# Substitutions in a minibinder against an AsnC/Lrp ligand-binding domain

The target was a bacterial transcription regulator AsnC/Lrp ligand binding domain-containing protein.

Target sequence: MAKAIILITAHPGKDREVAGKVKNVEGVENVYLAAGRYDVVAEAQAPDDDSMLALTYDRVRIIDGIRETHTMFCLKV

Starting binder sequence: SEGAMREALREFEEAYRELAAVAENPGQVRFFREFNEMLVGSERFSLEQKVENTRELAEVLRSIAEAYRAAS

A model of the two together, with the target as the first chain:
């Protein structure tokens, strides 16, 4: 089981819209608004590394309104 | 250094407690502690990477807690 924390900046005024869209991605368990370097923080789990990369690159990063993402990956070994 | 790692862990635990105190469901934030534990225990990261990532995570937790406090 892979875990990740996805750190997201959104274009001005898009924080809530982005948070809602990210919450709907399969594998995203919780989404938080944040008041700092990042606007949205997501907790994600996936069965393996490949599934996590697909989640982040194919599902999350393509969401309209996202300006930048930084993903912290951690694999269960 | 090991001293830096101990300091980073202290910073993380302080941030975690801060977030848990303001979150509606403290159980929701347990993911962050579990994630940090997996990060620190990983053999794929250097000590310096562990320190850097633990500190970044602590800053993230504080920013979430701040957002909770700003919401009415």
């Amino acid at each position: 089981m892979a875990k990740a924390i996805i750190l997201i900046t959104a274009h001005p005024g898009k924080d809530r819209e982005v948070a809602g869209k990210v919450k709907n991605v399969e594998g995203v368990e919780n989404v938080y608004l944040a008041a700092g370097r990042y606007d949205v923080v997501a907790e994600a789990q996936a069965p393996d590394d490949d599934s996590m990369l697909a989640l982040t690159y194919d599902r999350v990063r393509i969401i309209d309104g996202i300006r930048e993402t930084h993903t912290m990956f951690c694999l269960k070994v | 250094s090991e001293g830096a790692m101990r300091e980073a862990l202290r910073e993380f635990e302080e941030a975690y407690r801060e977030l848990a105190a303001v979150a509606e469901n403290p159980g929701q934030v347990r993911f962050f502690r579990e994630f940090n534990e997996m990060l620190v225990g990983s053999e794929r990261f250097s000590l310096e990477q562990k320190v850097e990532n633990t500190r970044e995570l602590a800053e993230v937790l504080r920013s979430i807690a701040e957002a909770y406090r700003a919401a009415s």

Every structure here was predicted and every binding outcome computed, with nothing measured experimentally.

## Helices 2 and 3 against the target's strands

The first candidate changed binder phenylalanine 35 to alanine, glutamate 56 to arginine, isoleucine 64 to serine and glutamate 66 to asparagine. On the target, the phenylalanine had covered Lys3, Ala4, Ile5, Met72, Phe73 and Cys74, while the others had met His70, Tyr32 with Val41, and Ala35, respectively. Predicted binding was greatly reduced. The binder could not be placed reliably, perhaps because so much nonpolar surface had gone.

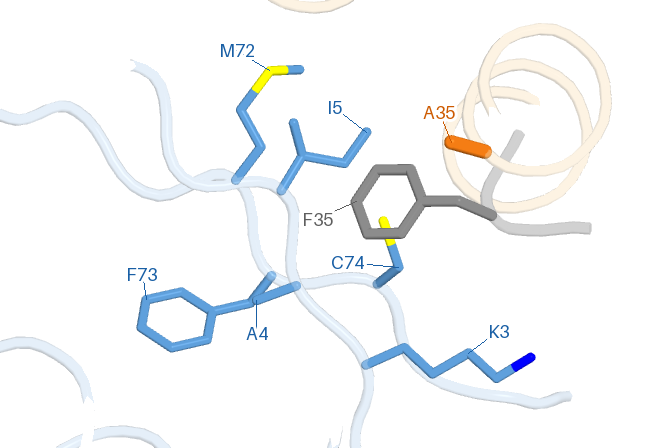
Binder phenylalanine 35 to alanine near target Ile5 and Met72, with the old side chain gray, the new one orange and target residues blue. Dashes in these pictures mark polar contacts in a single prediction; some don't hold up in repeat predictions, and the text doesn't count them.

Again from the starting design, the next candidate took phenylalanine 31 to tryptophan, leucine 57 to lysine and alanine 67 to methionine. The ring had rested on target Lys3, Ile5 and Glu43 through Gln45, the leucine had grazed Ile5 and Met72, and the alanine had met Ala34. It scored far below the start. No trustworthy complex emerged, so crowding or a charge beside nonpolar residues could only be suspected.

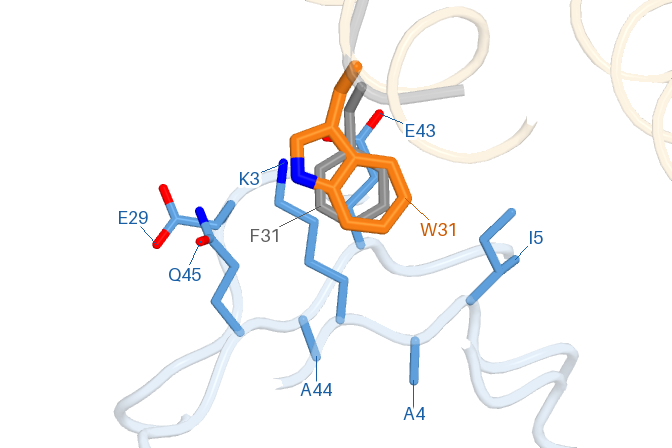
Binder phenylalanine 31 to tryptophan among target Lys3, Ile5, Glu43 and Gln45.

Phenylalanine 35 to leucine came with leucine 39 to lysine and asparagine 53 to leucine, all at binder positions touching the target's stretch from Met72 to Cys74, though Leu39 did so only faintly. Computed binding went down sharply. There was no dependable pose to inspect, but losing the broad aromatic face may have contributed.

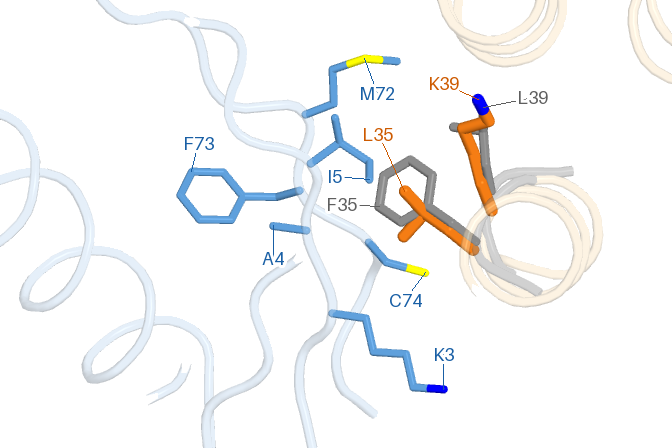
Binder phenylalanine 35 to leucine and leucine 39 to lysine by target Met72, Phe73 and Cys74.

## The target's loops around Ala35 and Cys74

The fourth candidate combined arginine 44 to glycine, serine 63 to glycine and alanine 67 to valine. The arginine had no persistent partner, the serine lay against target Ala35 with a hydrogen bond between their backbones, and the alanine touched target Ala34. Predicted binding improved, and this became the incumbent, with all three substitutions carried forward.

Binder Val67 now spanned target Leu33, Ala34 and Ala35, and binder Gly63 kept the backbone bond. Binder Glu56 gained a hydrogen bond to target Tyr38, although some helix 2 contacts lapsed. Removing a side chain at 63 while enlarging one at 67 may have seated helix 3 better against this loop.

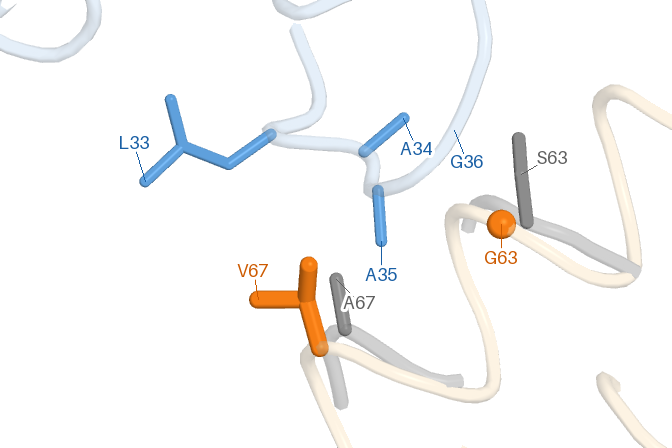
Binder alanine 67 to valine and serine 63 to glycine along target Leu33 through Gly36.

Next came leucine 39 to proline, phenylalanine 45 to leucine and glutamate 59 to asparagine. In the incumbent, Leu39 leaned on target Cys74, the phenylalanine skimmed target Phe73, and the glutamate made no lasting contact. The set was expected to hurt. The proline met target Val77 instead, and the new leucine brushed target Leu75. Proline lacks a backbone amide hydrogen and may have disturbed the end of helix 2.

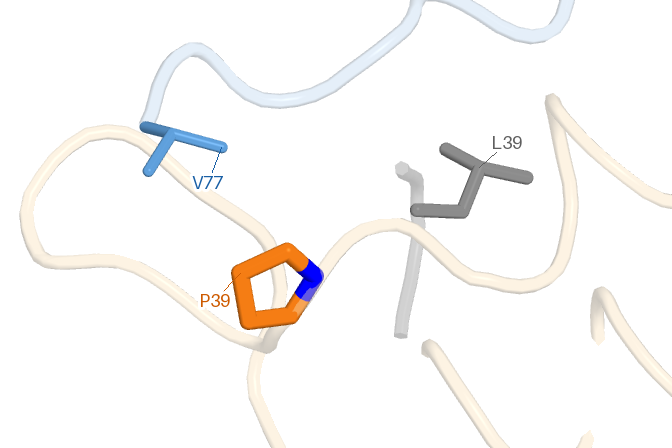
Binder leucine 39 to proline beside target Val77, with the old binder overlaid on the new pose.

## The surface around target Ile5, Val41 and Glu43

Phenylalanine 31 to tyrosine and phenylalanine 32 to tyrosine were joined by leucine 39 to lysine and glutamate 66 to aspartate. Both rings had sat on target Ile5, the first also on Glu43 and the second on Tyr32 and Val41. The leucine and glutamate had met target Cys74 and Ala35. This candidate scored far below the incumbent.

Binder Tyr31 kept its neighbors, whereas binder Tyr32 hydrogen-bonded to target Glu43 and left target Tyr32 and Val41. The lysine bonded to the backbone of target Phe73, and the aspartate scarcely reached Ala35. New hydrogen bonds apparently did not repay the lost packing.

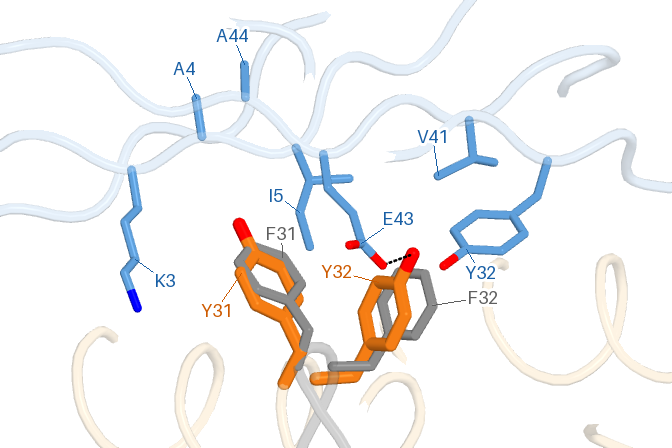
Binder phenylalanines 31 and 32 to tyrosine over target Ile5, Tyr32, Val41 and Glu43.

Another candidate changed phenylalanine 31 to arginine, leucine 39 to tyrosine and isoleucine 64 to leucine. Their respective target partners had been Ile5 with Glu43, Cys74, and Tyr32 with Val41. Computed binding fell steeply. The arginine formed a salt bridge with target Glu43 but abandoned Ile5, the tyrosine lay on target Met72 and Phe73, and the new leucine traded target Val41 for Ala34. Poorer coverage of the nonpolar strand surface was a plausible cause.

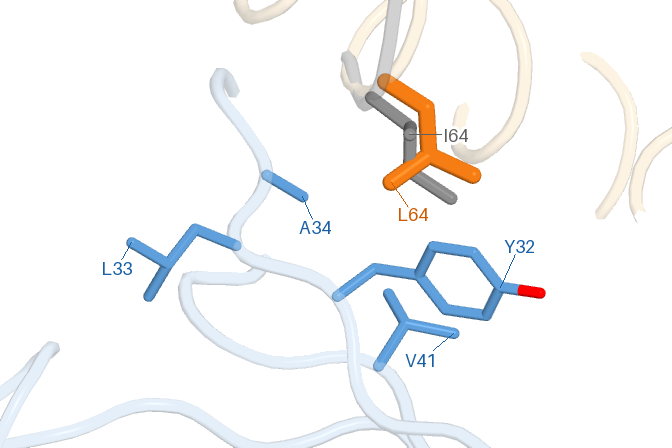
Binder isoleucine 64 to leucine near target Tyr32, Ala34 and Val41.

Along helix 3, asparagine 53 to arginine, valine 60 to isoleucine and valine 67 to glycine altered the residues facing target Met72, Leu7 with Val41, and Leu33 through Ala35. Predicted binding was reduced. The isoleucine kept the same partners, but the arginine and glycine made only glancing contact, and binder Glu56 lost its bond to target Tyr38. Looser packing at 53 and 67 seemed the likeliest explanation.

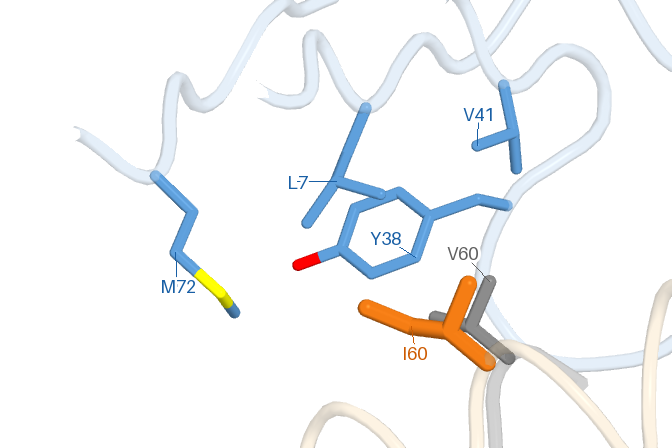
Binder valine 60 to isoleucine by target Leu7, Tyr38 and Val41.

The ninth candidate carried valine 29 to alanine, phenylalanine 35 to leucine, asparagine 53 to arginine and glutamate 59 to phenylalanine. The valine had touched target Tyr32, the ring had bridged the target's Ile5 and Met72 strands, the asparagine had met Met72, and the glutamate had no regular partner. These substitutions were expected to hurt badly. Binder Leu35 retained only target Ile5, the arginine hardly reached Met72, and binder positions 29 and 59 held nothing steadily. The thinner packing probably mattered.

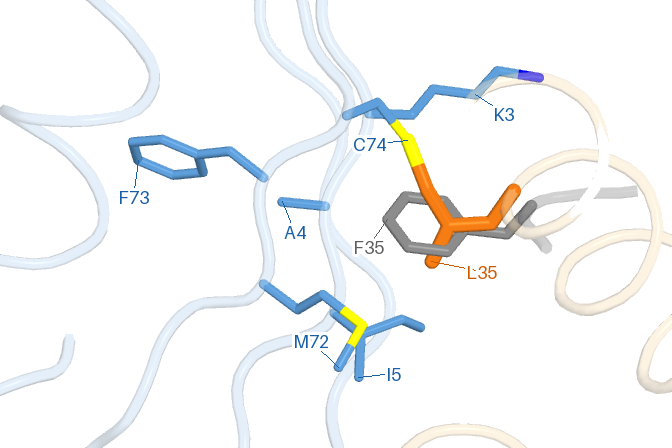
Binder phenylalanine 35 to leucine with target Lys3, Ile5, Met72 and Cys74.

Phenylalanine 31 to histidine accompanied glutamate 56 to isoleucine, valine 60 to leucine and valine 67 to leucine. The ring had covered target Ile5 and Glu43, and the glutamate had hydrogen-bonded to target Tyr38 and His70. The valines had faced target Leu7 with Val41, and Leu33 through Ala35. Computed binding went far down. The histidine lost target Ile5, and the isoleucine, unable to make those hydrogen bonds, settled on target Met72. Both leucines kept the valines' partners, but binder Phe32 and Ile64 came off target Val41, suggesting a disturbed fit.

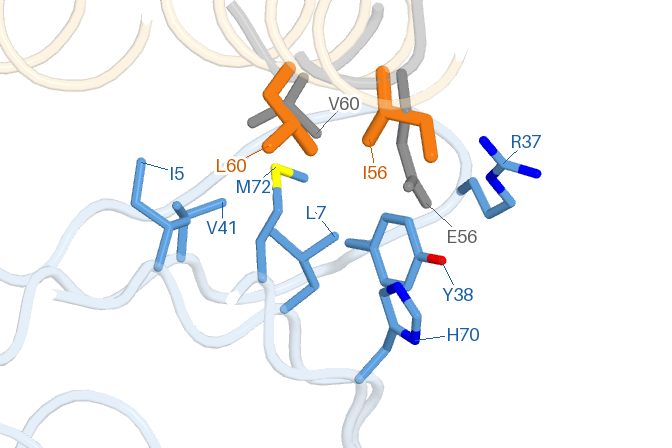
Binder valine 60 to leucine and glutamate 56 to isoleucine among target Leu7, Tyr38, Val41 and His70.

## Along binder helix 2

The following candidate changed phenylalanine 31 to asparagine, phenylalanine 35 to glutamate, leucine 39 to histidine and glutamate 59 to alanine. The rings had shared target Ile5, the leucine had met target Cys74, and binder Glu59 had been unengaged. Predicted binding dropped heavily. No convincing pose was found, consistent with polar side chains being a poor match for the surface around target Ile5.

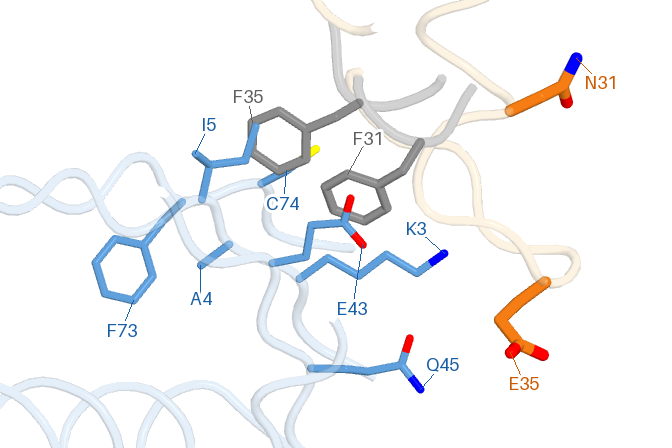
Binder phenylalanine 35 to glutamate and phenylalanine 31 to asparagine, overlaid on the earlier pose near target Lys3, Ile5 and Glu43.

Phenylalanine 32 to alanine and phenylalanine 35 to glycine were combined with leucine 39 to tyrosine and leucine 57 to phenylalanine. Binder Leu39 had touched target Cys74, and the other three had converged on target Ile5. The result scored far below the incumbent. Its placement was uncertain, but rings added elsewhere seemingly could not replace those removed, and glycine may also have loosened the helix.

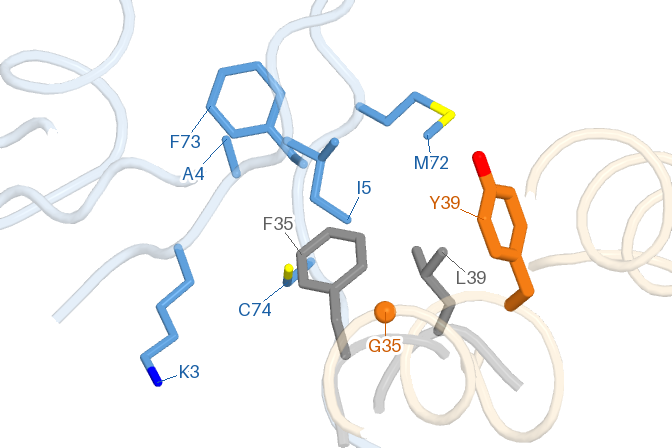
Binder phenylalanine 35 to glycine and leucine 39 to tyrosine near target Ile5, Phe73 and Cys74.

Then came glutamine 28 to proline, leucine 39 to methionine and valine 67 to alanine. The glutamine had hydrogen-bonded to target Asn30 and Tyr32, while the others had lain on target Cys74 and Leu33 through Ala35. Computed binding went down. The proline held target Tyr32 through packing and a backbone hydrogen bond but lost Asn30, and the methionine only skimmed Cys74. The alanine reached just target Ala34, again suggesting that a very small residue at 67 left useful surface uncovered.

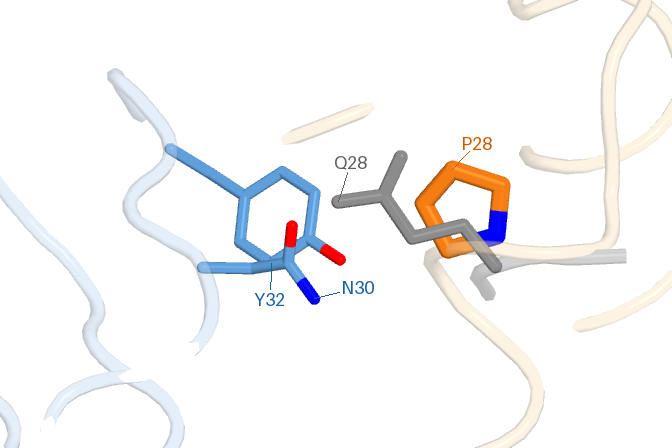
Binder glutamine 28 to proline beside target Asn30 and Tyr32.

The fourteenth candidate took phenylalanine 32 to alanine, phenylalanine 35 to leucine and leucine 39 to asparagine. Together these had covered a band from target Tyr32 and Val41 across Ile5 to Cys74. Predicted binding was much reduced. The alanine merely grazed target Glu43, the new leucine met target Lys3, Ile5 and Phe73 but missed Met72 and Cys74, and the asparagine touched Phe73. The smaller side chains probably could not fill that band.

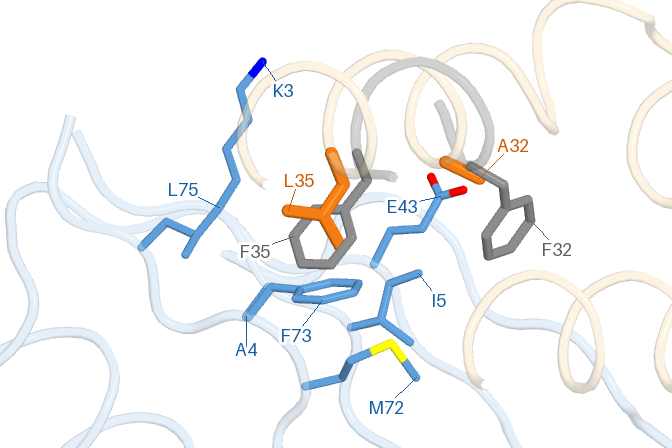
Binder phenylalanine 35 to leucine and phenylalanine 32 to alanine with target Lys3, Ile5, Glu43 and Phe73.

## The ends of helix 2 and beyond

Glutamine 28 to glutamate was tried with methionine 38 to glutamate, leucine 39 to methionine and serine 42 to asparagine. The glutamine had bonded to target Asn30 and Tyr32, the methionine had rested on target Lys3 and Cys74, the leucine had shared Cys74, and the serine had no stable partner. This candidate scored above the incumbent and replaced it, keeping all four substitutions.

Binder Glu38 formed a salt bridge with target Lys3 while retaining Cys74, and binder Asn42 hydrogen-bonded to the backbone of target Leu75. The binder's Phe31, Phe32 and Phe35 also broadened their contacts. Its Glu28 kept only packing against target Asn30, and its Met39 brushed target Cys74. The gain plausibly came from polar contacts added around an intact aromatic core.

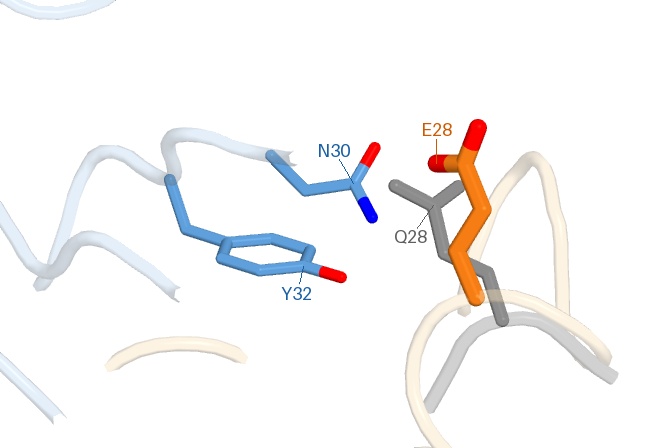
Binder glutamine 28 to glutamate beside target Asn30 and Tyr32.

On this incumbent, valine 29 to tryptophan, phenylalanine 32 to tyrosine and asparagine 42 to leucine were made together. The valine had touched target Tyr32, the ring had covered target Ile5, Tyr32, Val41 and Glu43, and the asparagine had bonded to target Leu75. A large fall in computed binding followed. The tryptophan stayed on target Tyr32, but the leucine lost the backbone bond. As before, the new tyrosine hydrogen-bonded to target Glu43 and left Val41, suggesting that its hydroxyl drew the ring away from useful packing.

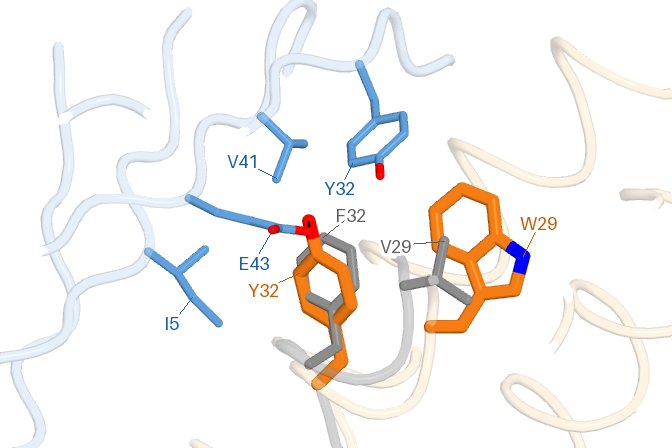
Binder phenylalanine 32 to tyrosine and valine 29 to tryptophan near target Tyr32, Val41 and Glu43.

Binder alanine 4 to glutamate, alanine 21 to glycine and glycine 41 to alanine involved positions without sustained target contact. Predicted binding was essentially unchanged, and the incumbent stayed. The new residues did not engage the target either, which likely explained the indifference.

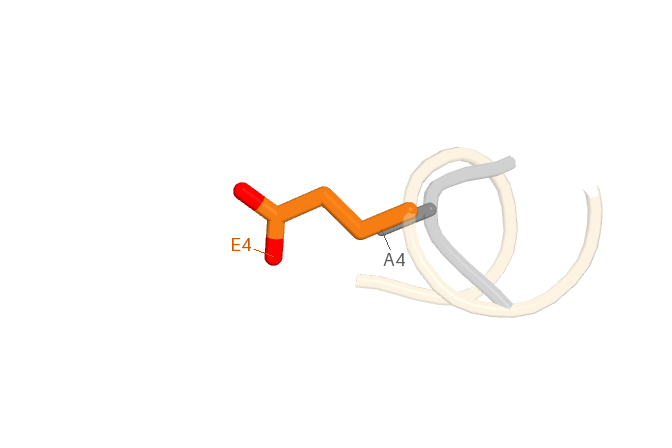
Binder alanine 4 to glutamate, with no target residue near enough to draw.

## The whole interface

The best design was the fifteenth candidate, which included the fourth's substitutions, scored above the start and had a confidently predicted interface.

Final binder sequence: SEGAMREALREFEEAYRELAAVAENPGEVRFFREFNEEMVGNEGFSLEQKVENTRELAEVLRGIAEVYRAAS

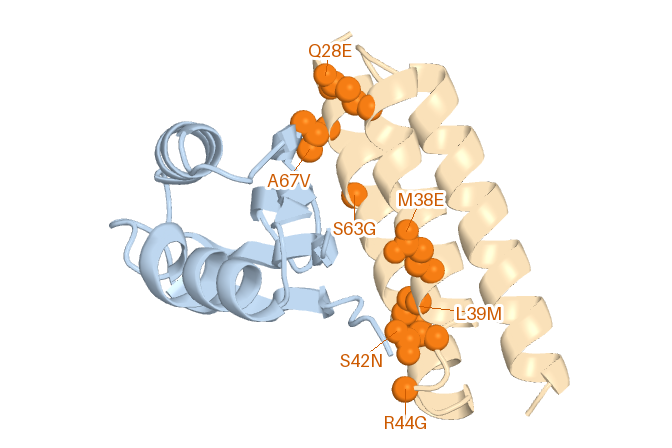
The final complex, with the target pale blue, the binder pale orange and side chains differing from the start as orange spheres.

No substitution was tested alone, so preferences at single positions remain inferences. The predictions favored phenylalanines at binder positions 31, 32 and 35 around target Ile5, supported by aliphatic residues at 57, 60 and 64 over target Met72, Leu7 and Val41. Against the target's Ala35 loop, they favored binder glycine 63 together with valine 67.

Polar side chains were favored at the edges: binder Glu34 and Glu38 by target Lys3, binder Asn42 by the backbone of target Leu75, and binder Glu56 by target Tyr38. The predictions argued against proline at 28 or 39, against shrinking residue 67 and, above all, against replacing the central phenylalanines. Every candidate that altered one scored far lower, even when it gained a hydrogen bond or salt bridge.